User: The target is the ParB-like nuclease domain protein of prophage PssSM-03, from the Pseudomonas syringae group.

Target sequence: MGYWCADQYLIGLRWFQMDVCVQARQILTQAGINRPCVAESYVWESSRDIVFLIAFEDIRPPERMSDVYLLNIDRAESIVQGMLSGAEIPPIEVYPIVGQNTEFRYALFDGYHRYHLSIAAGFARIPALIVEDFFGRN

Starting minibinder: QEVLELELDIDPLNPLQPPASYGPYGARLRIDHNPDGEGEVVARLIYPDGTQRVSIFPADDPRAQYLIRKARRRQR

The predicted pose of the binder on its target:
């Protein structure tokens, strides 16, 4: 599969989301990852809560409509080094989407960098804790 | 009263803000709570554009305890 967020890019121009995918791919390439990883996910830290391996199609893409919210380079490089070394990386946190007529089961609470870097790395799934919606209708 | 803070790696609420070069991303979680377990826990999600979401929980609420535990786990 491609090294870009190919489905999002090839389906049509979405305003500036292409820039995050390009940036994530470039960061991986600069770290020496030139081919998609075939592993299911990055290696994750143990948690007292159950960690689920969640497919990306179940997670609503984070809504950044411009390159204003690109990845922080230092943070992204640290995560990539963890991926390369097989270091344990914290699971992301997602909360269930309540409501009707959505193909997504979860929304991201914490893990924007890990999310985008995992997609760019070609992982099929991402380790996640399922948490409450602390700031929605809670 | 104890104040806990950590940076969260989440979506900003304001997608039209221009980039602050390589400045902070995501949001800041601030938790005001009484370590004695009295009163309420105030959780604030503070985005880079200054907008906030605020949740107030009873001190024994599991949501509050999760956020406190999360903030302490990542704090030095």

Model: All structures and binding effects here come from computation rather than measurement.

User: What does the first trial, S55R/F57W, do to the binder?

Model: Ser55 hydrogen-bonds to the backbone of target Phe134 and rests against Phe135, while binder Phe57 grazes Phe134. Predicted affinity increases, making this the working design. In a shifted pose, Arg55 bonds to the backbone of target Phe135 and Gly136, and Trp57 lies against Phe134. Either longer reach or a broader ring could help.

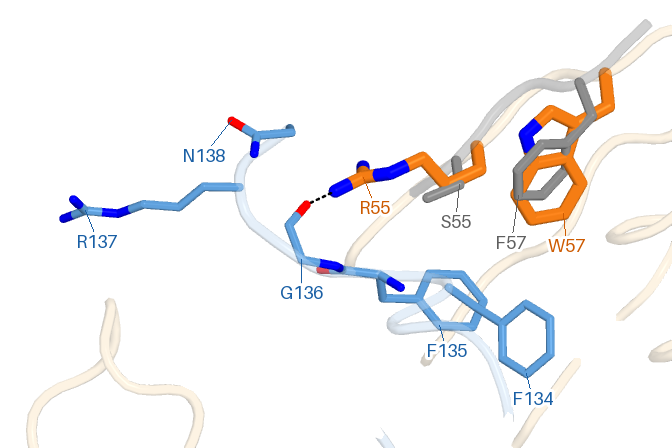
S55R/F57W beside target Phe134, Phe135 and Gly136, with old side chains gray, new ones orange and target residues blue. Each close-up shows one of several predicted models, with close polar atoms joined by dashes; the text follows the consensus of the predictions, so the two can differ.

User: What about P19Y/W57M?

Model: Pro19 has no stable contact at this point, and Trp57 meets target Phe134. This version is predicted to bind worse. The binder moves, and neither replacement engages the target, so losing the aromatic packing is a plausible cause.

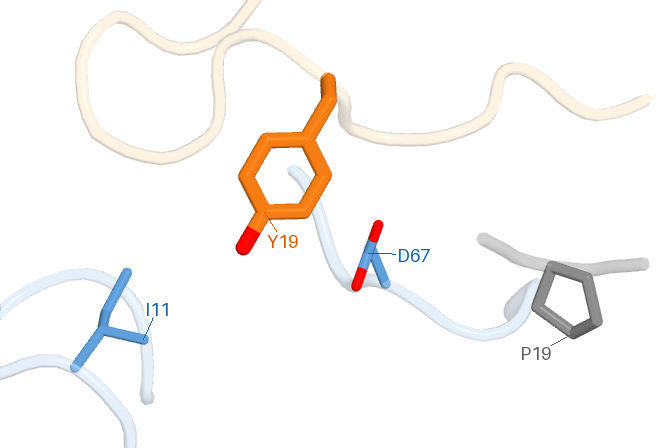
P19Y with target Ile11 and Asp67, the old binder overlaid on the new pose.

User: And L8I/L13S/Y22R/Y25P?

Model: Leu8 touches target Phe109, Tyr25 brushes target Arg64 and Asn72, and Leu13 and Tyr22 lack steady partners. Computed binding goes up, and all four swaps carry forward. After a shift, Ile8 meets target Phe109 and Asp110, Ser13 bonds to target Glu63's backbone, Arg22 reaches target Val68, and Pro25 sits against target Leu70 and Tyr112. The loops seem to fit more closely, though no swap can be credited alone.

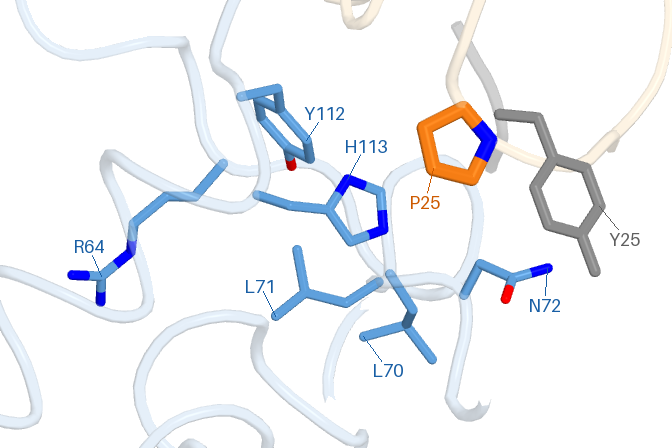
Y25P among target Arg64, Leu70, Asn72 and Tyr112.

User: How does D9S/P25I fare?

Model: Asp9, in a loop, hydrogen-bonds along the target from Asp110 to His113 and touches Arg75. Pro25 contacts target Leu70 and Tyr112. Predicted affinity decreases. The pose changes, with Ser9 keeping some backbone bonds but losing target Arg75 and His113, and Ile25 meeting target Tyr69 and Tyr112. Serine probably cannot replace a carboxylate at the start of this target helix.

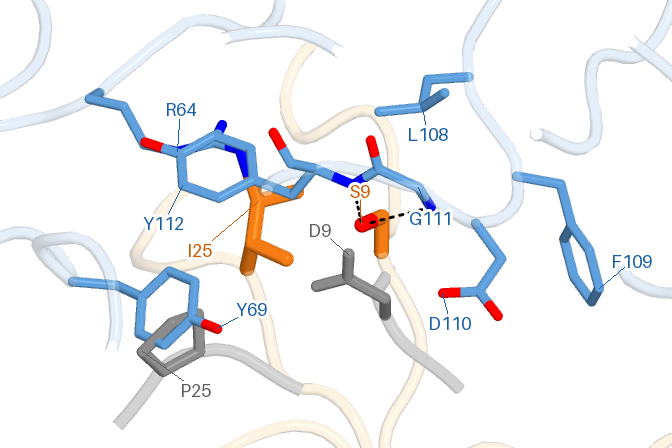
D9S/P25I near target Tyr69, Asp110, Gly111 and Tyr112.

User: What happens with R22K/R53A?

Model: Arg22 leans on target Val68, and Arg53, on a strand, on target Phe135. Computed binding goes down. Lys22 only skims Val68, and although Ala53 still touches Phe135, binder Arg55 loses its bond to target Gly136. Either loss could matter.

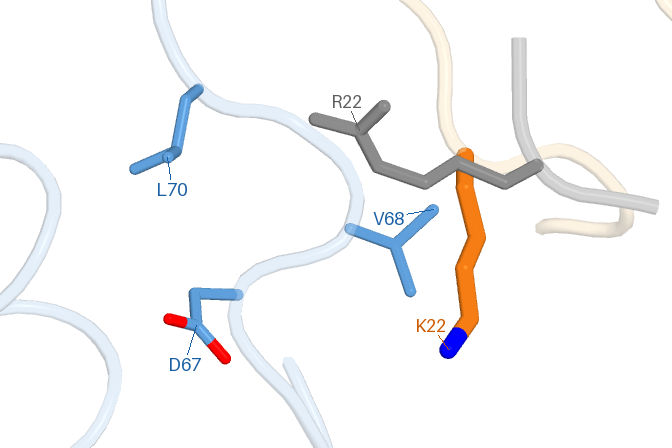
R22K beside target Asp67, Val68 and Leu70.

User: And D9K/I10W/P12M/R22L?

Model: Asp9 holds its hydrogen-bond network, Ile10 grazes target Phe109 and Tyr112, Pro12 meets target Tyr69 and Tyr112, and Arg22 touches target Val68. The variant is predicted to bind far worse. The binder shifts, and of the new residues only Trp10 finds a partner, target Tyr69. Lysine likely suits the site near target Arg75 poorly, as both are positive.

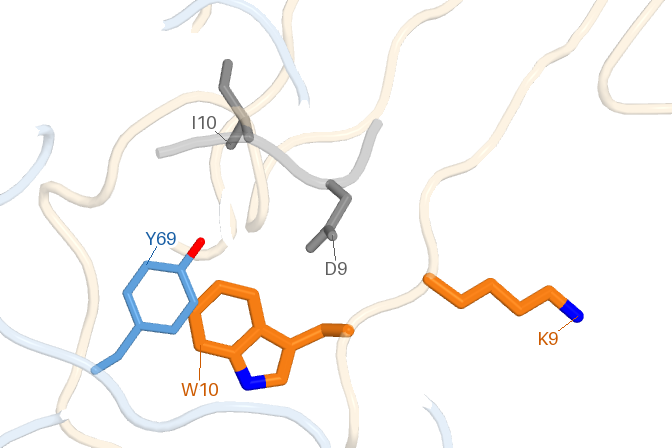
D9K/I10W with target Tyr69, the old binder overlaid on the new pose.

User: What does I8Y/I10F/P12M/R22A do?

Model: Ile8 lies against target Phe109 and Asp110, and the other three have the contacts just described. Predicted affinity decreases. In the altered pose, Phe10 takes over Ile8's partners, Tyr8 and Met12 hardly reach the target, and Ala22 has no stable contact. Binder Asp9 and Ser13 lose hydrogen bonds, suggesting a displaced loop.

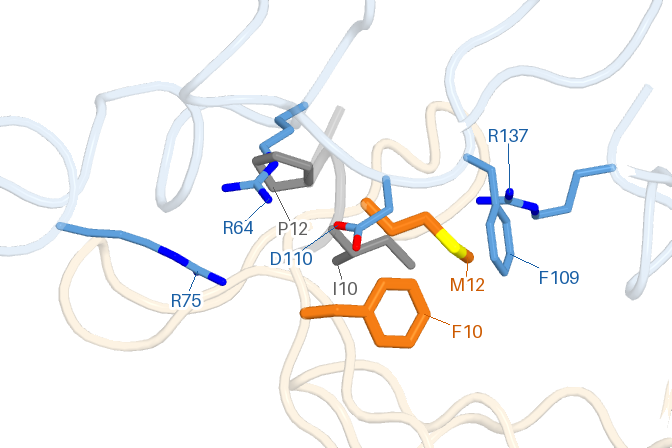
I10F/P12M near target Arg64, Phe109 and Asp110, the old binder overlaid on the new pose.

User: How about Q17V/D60T?

Model: Both are loop residues without lasting target contact. The result is predicted to bind better and becomes the working design. Neither replacement engages the target either. Binder Ser13 gains target Tyr69 and binder Leu16 gains target Gly136, but other contacts disappear, so the reason is unclear.

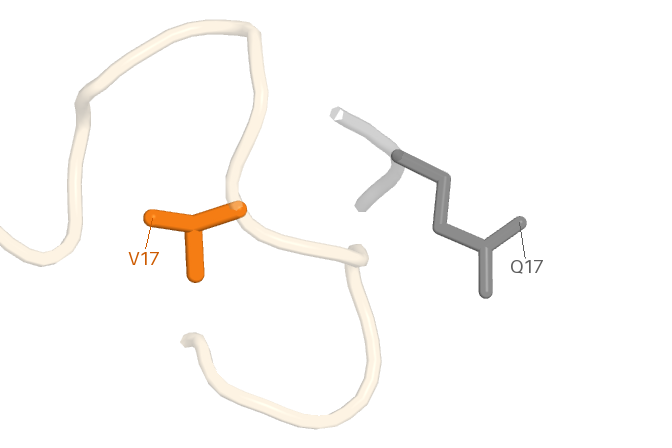
Q17V, the old binder overlaid on the new pose, with no target residue close enough to draw.

User: And D9F/R55I?

Model: Asp9's network now includes a salt bridge to target Arg75, and Arg55 bonds to the target backbone from Phe134 to Gly136. Computed binding goes down sharply. Phe9 touches target Arg75 and His113 and keeps its backbone bond to Asp110, while Ile55 rests on target Phe135. Neither side chain can hydrogen-bond, which probably explains the drop.

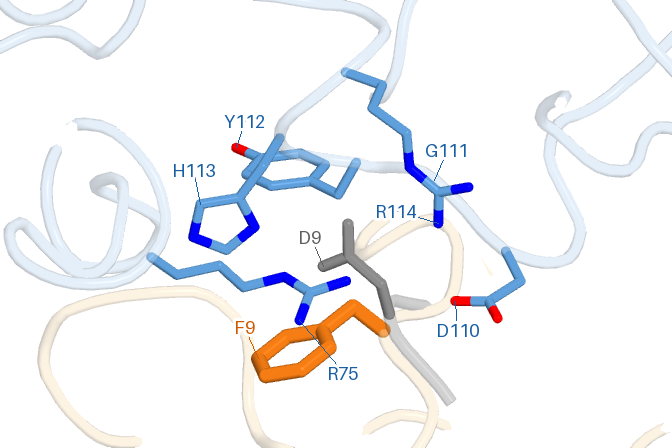
D9F among target Arg75, Asp110 and His113.

User: What comes of D9Y/L29F/R69N/R74M?

Model: Asp9 has its network, and Leu29 touches target Phe135. On the binder's helix, Arg69 pairs with target Asp49 near Arg48, and Arg74 lies near target Arg114. Predicted affinity decreases greatly. Tyr9 merely touches target Tyr112, Phe29 keeps Phe135, and Asn69 and Met74 have no steady partners. The lost polar bonds seem to outweigh any relief of charge repulsion.

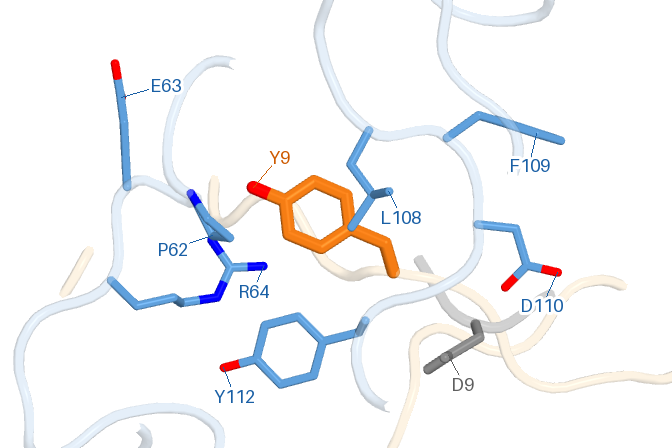
D9Y near target Phe109, Asp110 and Tyr112.

User: What about I8L/Y66R?

Model: Ile8 meets target Phe109 and Asp110. Tyr66, on the helix, hydrogen-bonds to target Glu93 and nestles against Val131 and Phe134. This pair is predicted to bind much worse. Leu8 keeps only Asp110, and Arg66 forms salt bridges with target Glu93 and Asp133 but leaves Phe134. Binder Leu29 and Ala43 also lose target Phe135, so the new charge pairs apparently cannot offset the lost packing.

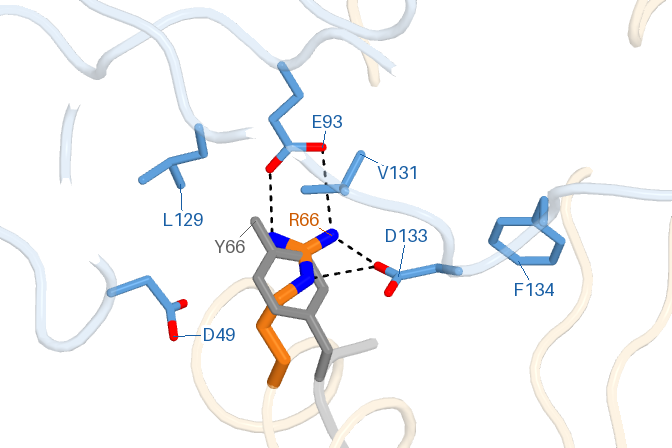
Y66R among target Glu93, Val131, Asp133 and Phe134.

User: And R22F/Y66I?

Model: Arg22 now lies against target Tyr69, their backbones hydrogen-bonded, and Tyr66 spans target Glu93, Val131 and Phe134. Computed binding goes down steeply. Phe22 disengages, and Ile66 retains only Phe134. Isoleucine presumably lacks the reach and polar tip for this site, though either swap may contribute.

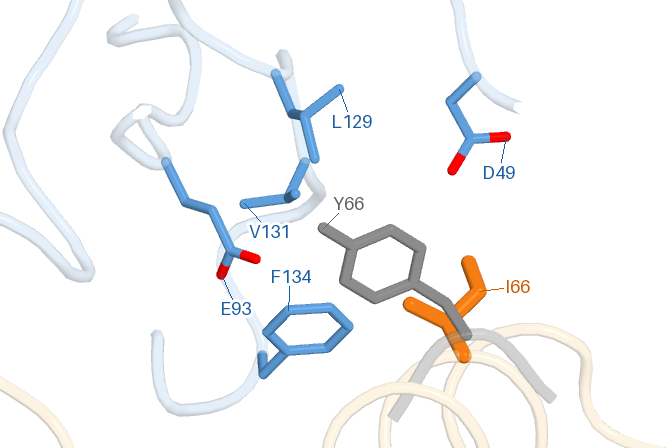
Y66I beside target Glu93, Val131 and Phe134.

User: How does L16V/Y66H compare?

Model: Leu16, in a loop, touches target Gly136 and Arg137, and Tyr66 sits as before. Predicted affinity decreases. Val16 meets target Phe135 instead, while His66 keeps the bond to target Glu93 and contact with Phe134 but loses Val131. A smaller polar ring may do only part of tyrosine's job.

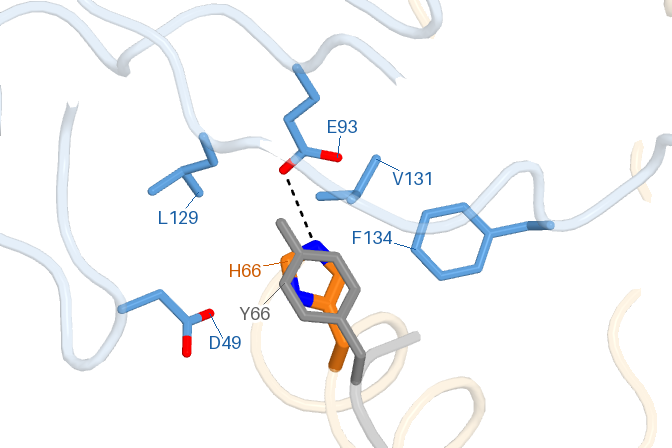
Y66H beside target Glu93, Val131 and Phe134.

User: What happens with E7Q/D9A/I10F/R55I?

Model: Glu7 and Asp9 form salt bridges with target Arg75, Asp9 and Arg55 bond to the target's backbone, and Ile10 brushes target Phe109 and Tyr112. The design is predicted to bind far worse. Both salt bridges vanish, Ala9 and Ile55 offer no side-chain hydrogen bonds, and Phe10 makes only glancing contact. Stripping out these polar groups is the likely cause.

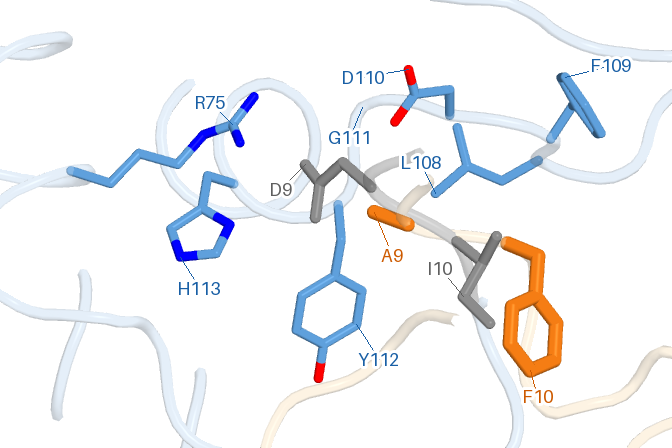
D9A/I10F near target Arg75, Phe109 and Tyr112.

User: And H33A/I56T?

Model: Both sit on strands without stable target contact. Computed binding is about the same, so the working design stays. Neither replacement engages the target, which probably explains the tolerance.

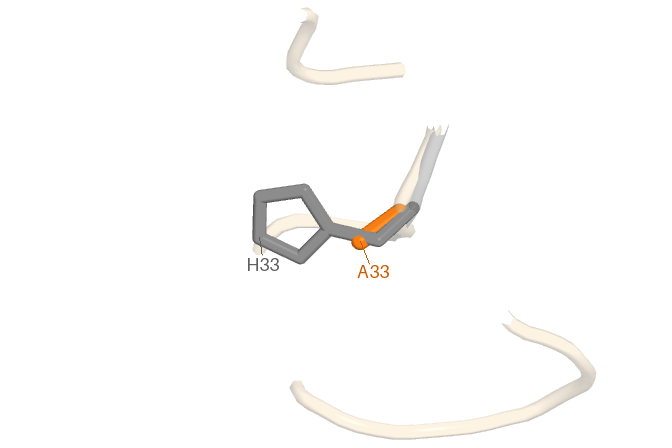
H33A, with no target residue close enough to draw.

User: What does L45P/K70M do?

Model: Leu45, on a strand, touches target Phe135, and Lys70, on the helix, forms salt bridges with target Glu93 and Asp110. Predicted affinity decreases drastically. The binder cannot be placed reliably, so its new contacts are unknown. Proline may disrupt the strand, and methionine cannot pair with acids.

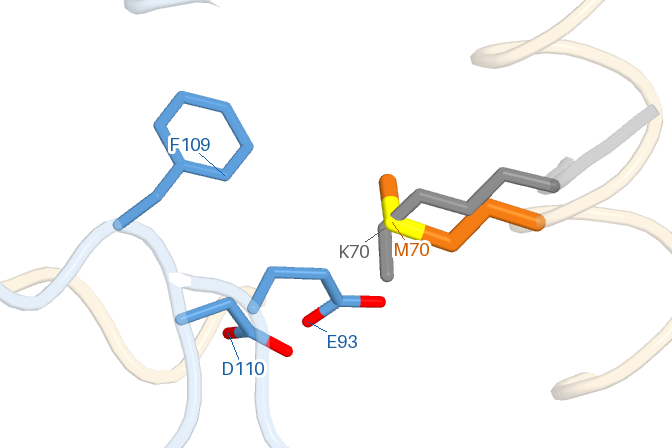
K70M with target Glu93, Phe109 and Asp110.

User: How about S13E/L16A/R22M/R69K?

Model: Ser13 bonds to target Glu63's backbone, Leu16 touches target Gly136 and Arg137, Arg22 holds target Tyr69, and Arg69 pairs with target Asp49. Computed binding goes down. The pose moves, and Glu13 forms a salt bridge with target Arg137, while the other replacements make little or no contact. The new bridge seemingly cannot repay those losses.

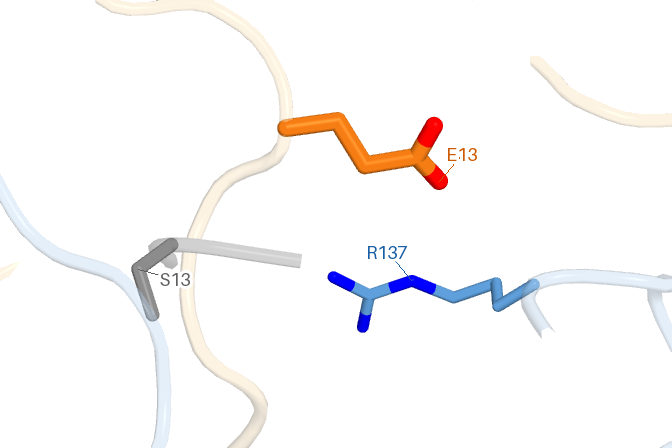
S13E with target Arg137, the old binder overlaid on the new pose.

User: And D11A/G23A?

Model: In the loops, Asp11 rests against target Pro62, and Gly23 skims target Tyr69. This variant is predicted to bind worse. Ala11 meets target Tyr112, and Ala23 grazes target Asn72. Binder Pro12 loses Tyr112 and binder Ser13 loses target Glu63, perhaps because the loop changes shape.

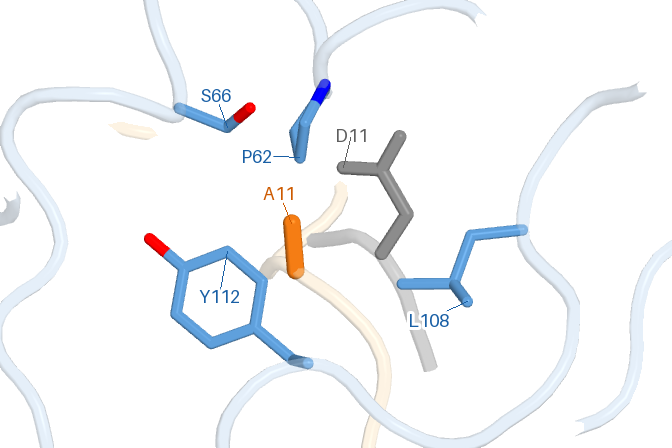
D11A near target Pro62 and Tyr112.

User: Which design comes out best overall?

Model: The one carrying L8I/L13S/Q17V/Y22R/Y25P/S55R/F57W/D60T, which is predicted to bind far better than the start.

Final sequence: QEVLELEIDIDPSNPLVPPASRGPPGARLRIDHNPDGEGEVVARLIYPDGTQRVRIWPATDPRAQYLIRKARRRQR

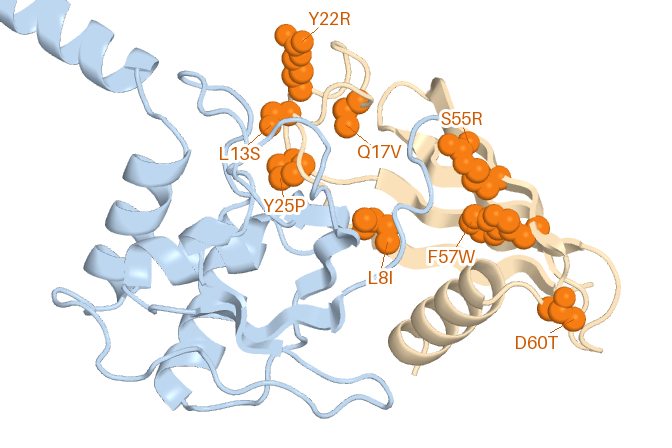
The final complex, target pale blue and binder pale orange, with side chains that differ from the start as orange spheres.

User: What does this target want from a binder?

Model: The swaps come in groups, so individual roles are inferred. The predictions favor aspartate at binder position 9, hydrogen-bonded along target Asp110 to His113 and paired with Arg75. Every trial replacing it lowers predicted affinity. In the surrounding loops, they favor Asp11, Pro12, Ser13, Arg22 and Pro25 against target Pro62, Glu63, Tyr69 and Tyr112.

Around target Phe134 and Phe135, they favor hydrophobic cover from binder Leu29, Ala43, Leu45 and Trp57, with Arg55 donating hydrogen bonds to the target backbone. On the binder's helix, they favor Tyr66, whose ring meets target Val131 and Phe134 while it bonds to Glu93, and a positive Lys70 between target Glu93 and Asp110.

They disfavor trading these polar anchors for hydrophobic side chains, giving up packing for new salt bridges, and probably putting proline in the strand that meets target Phe135.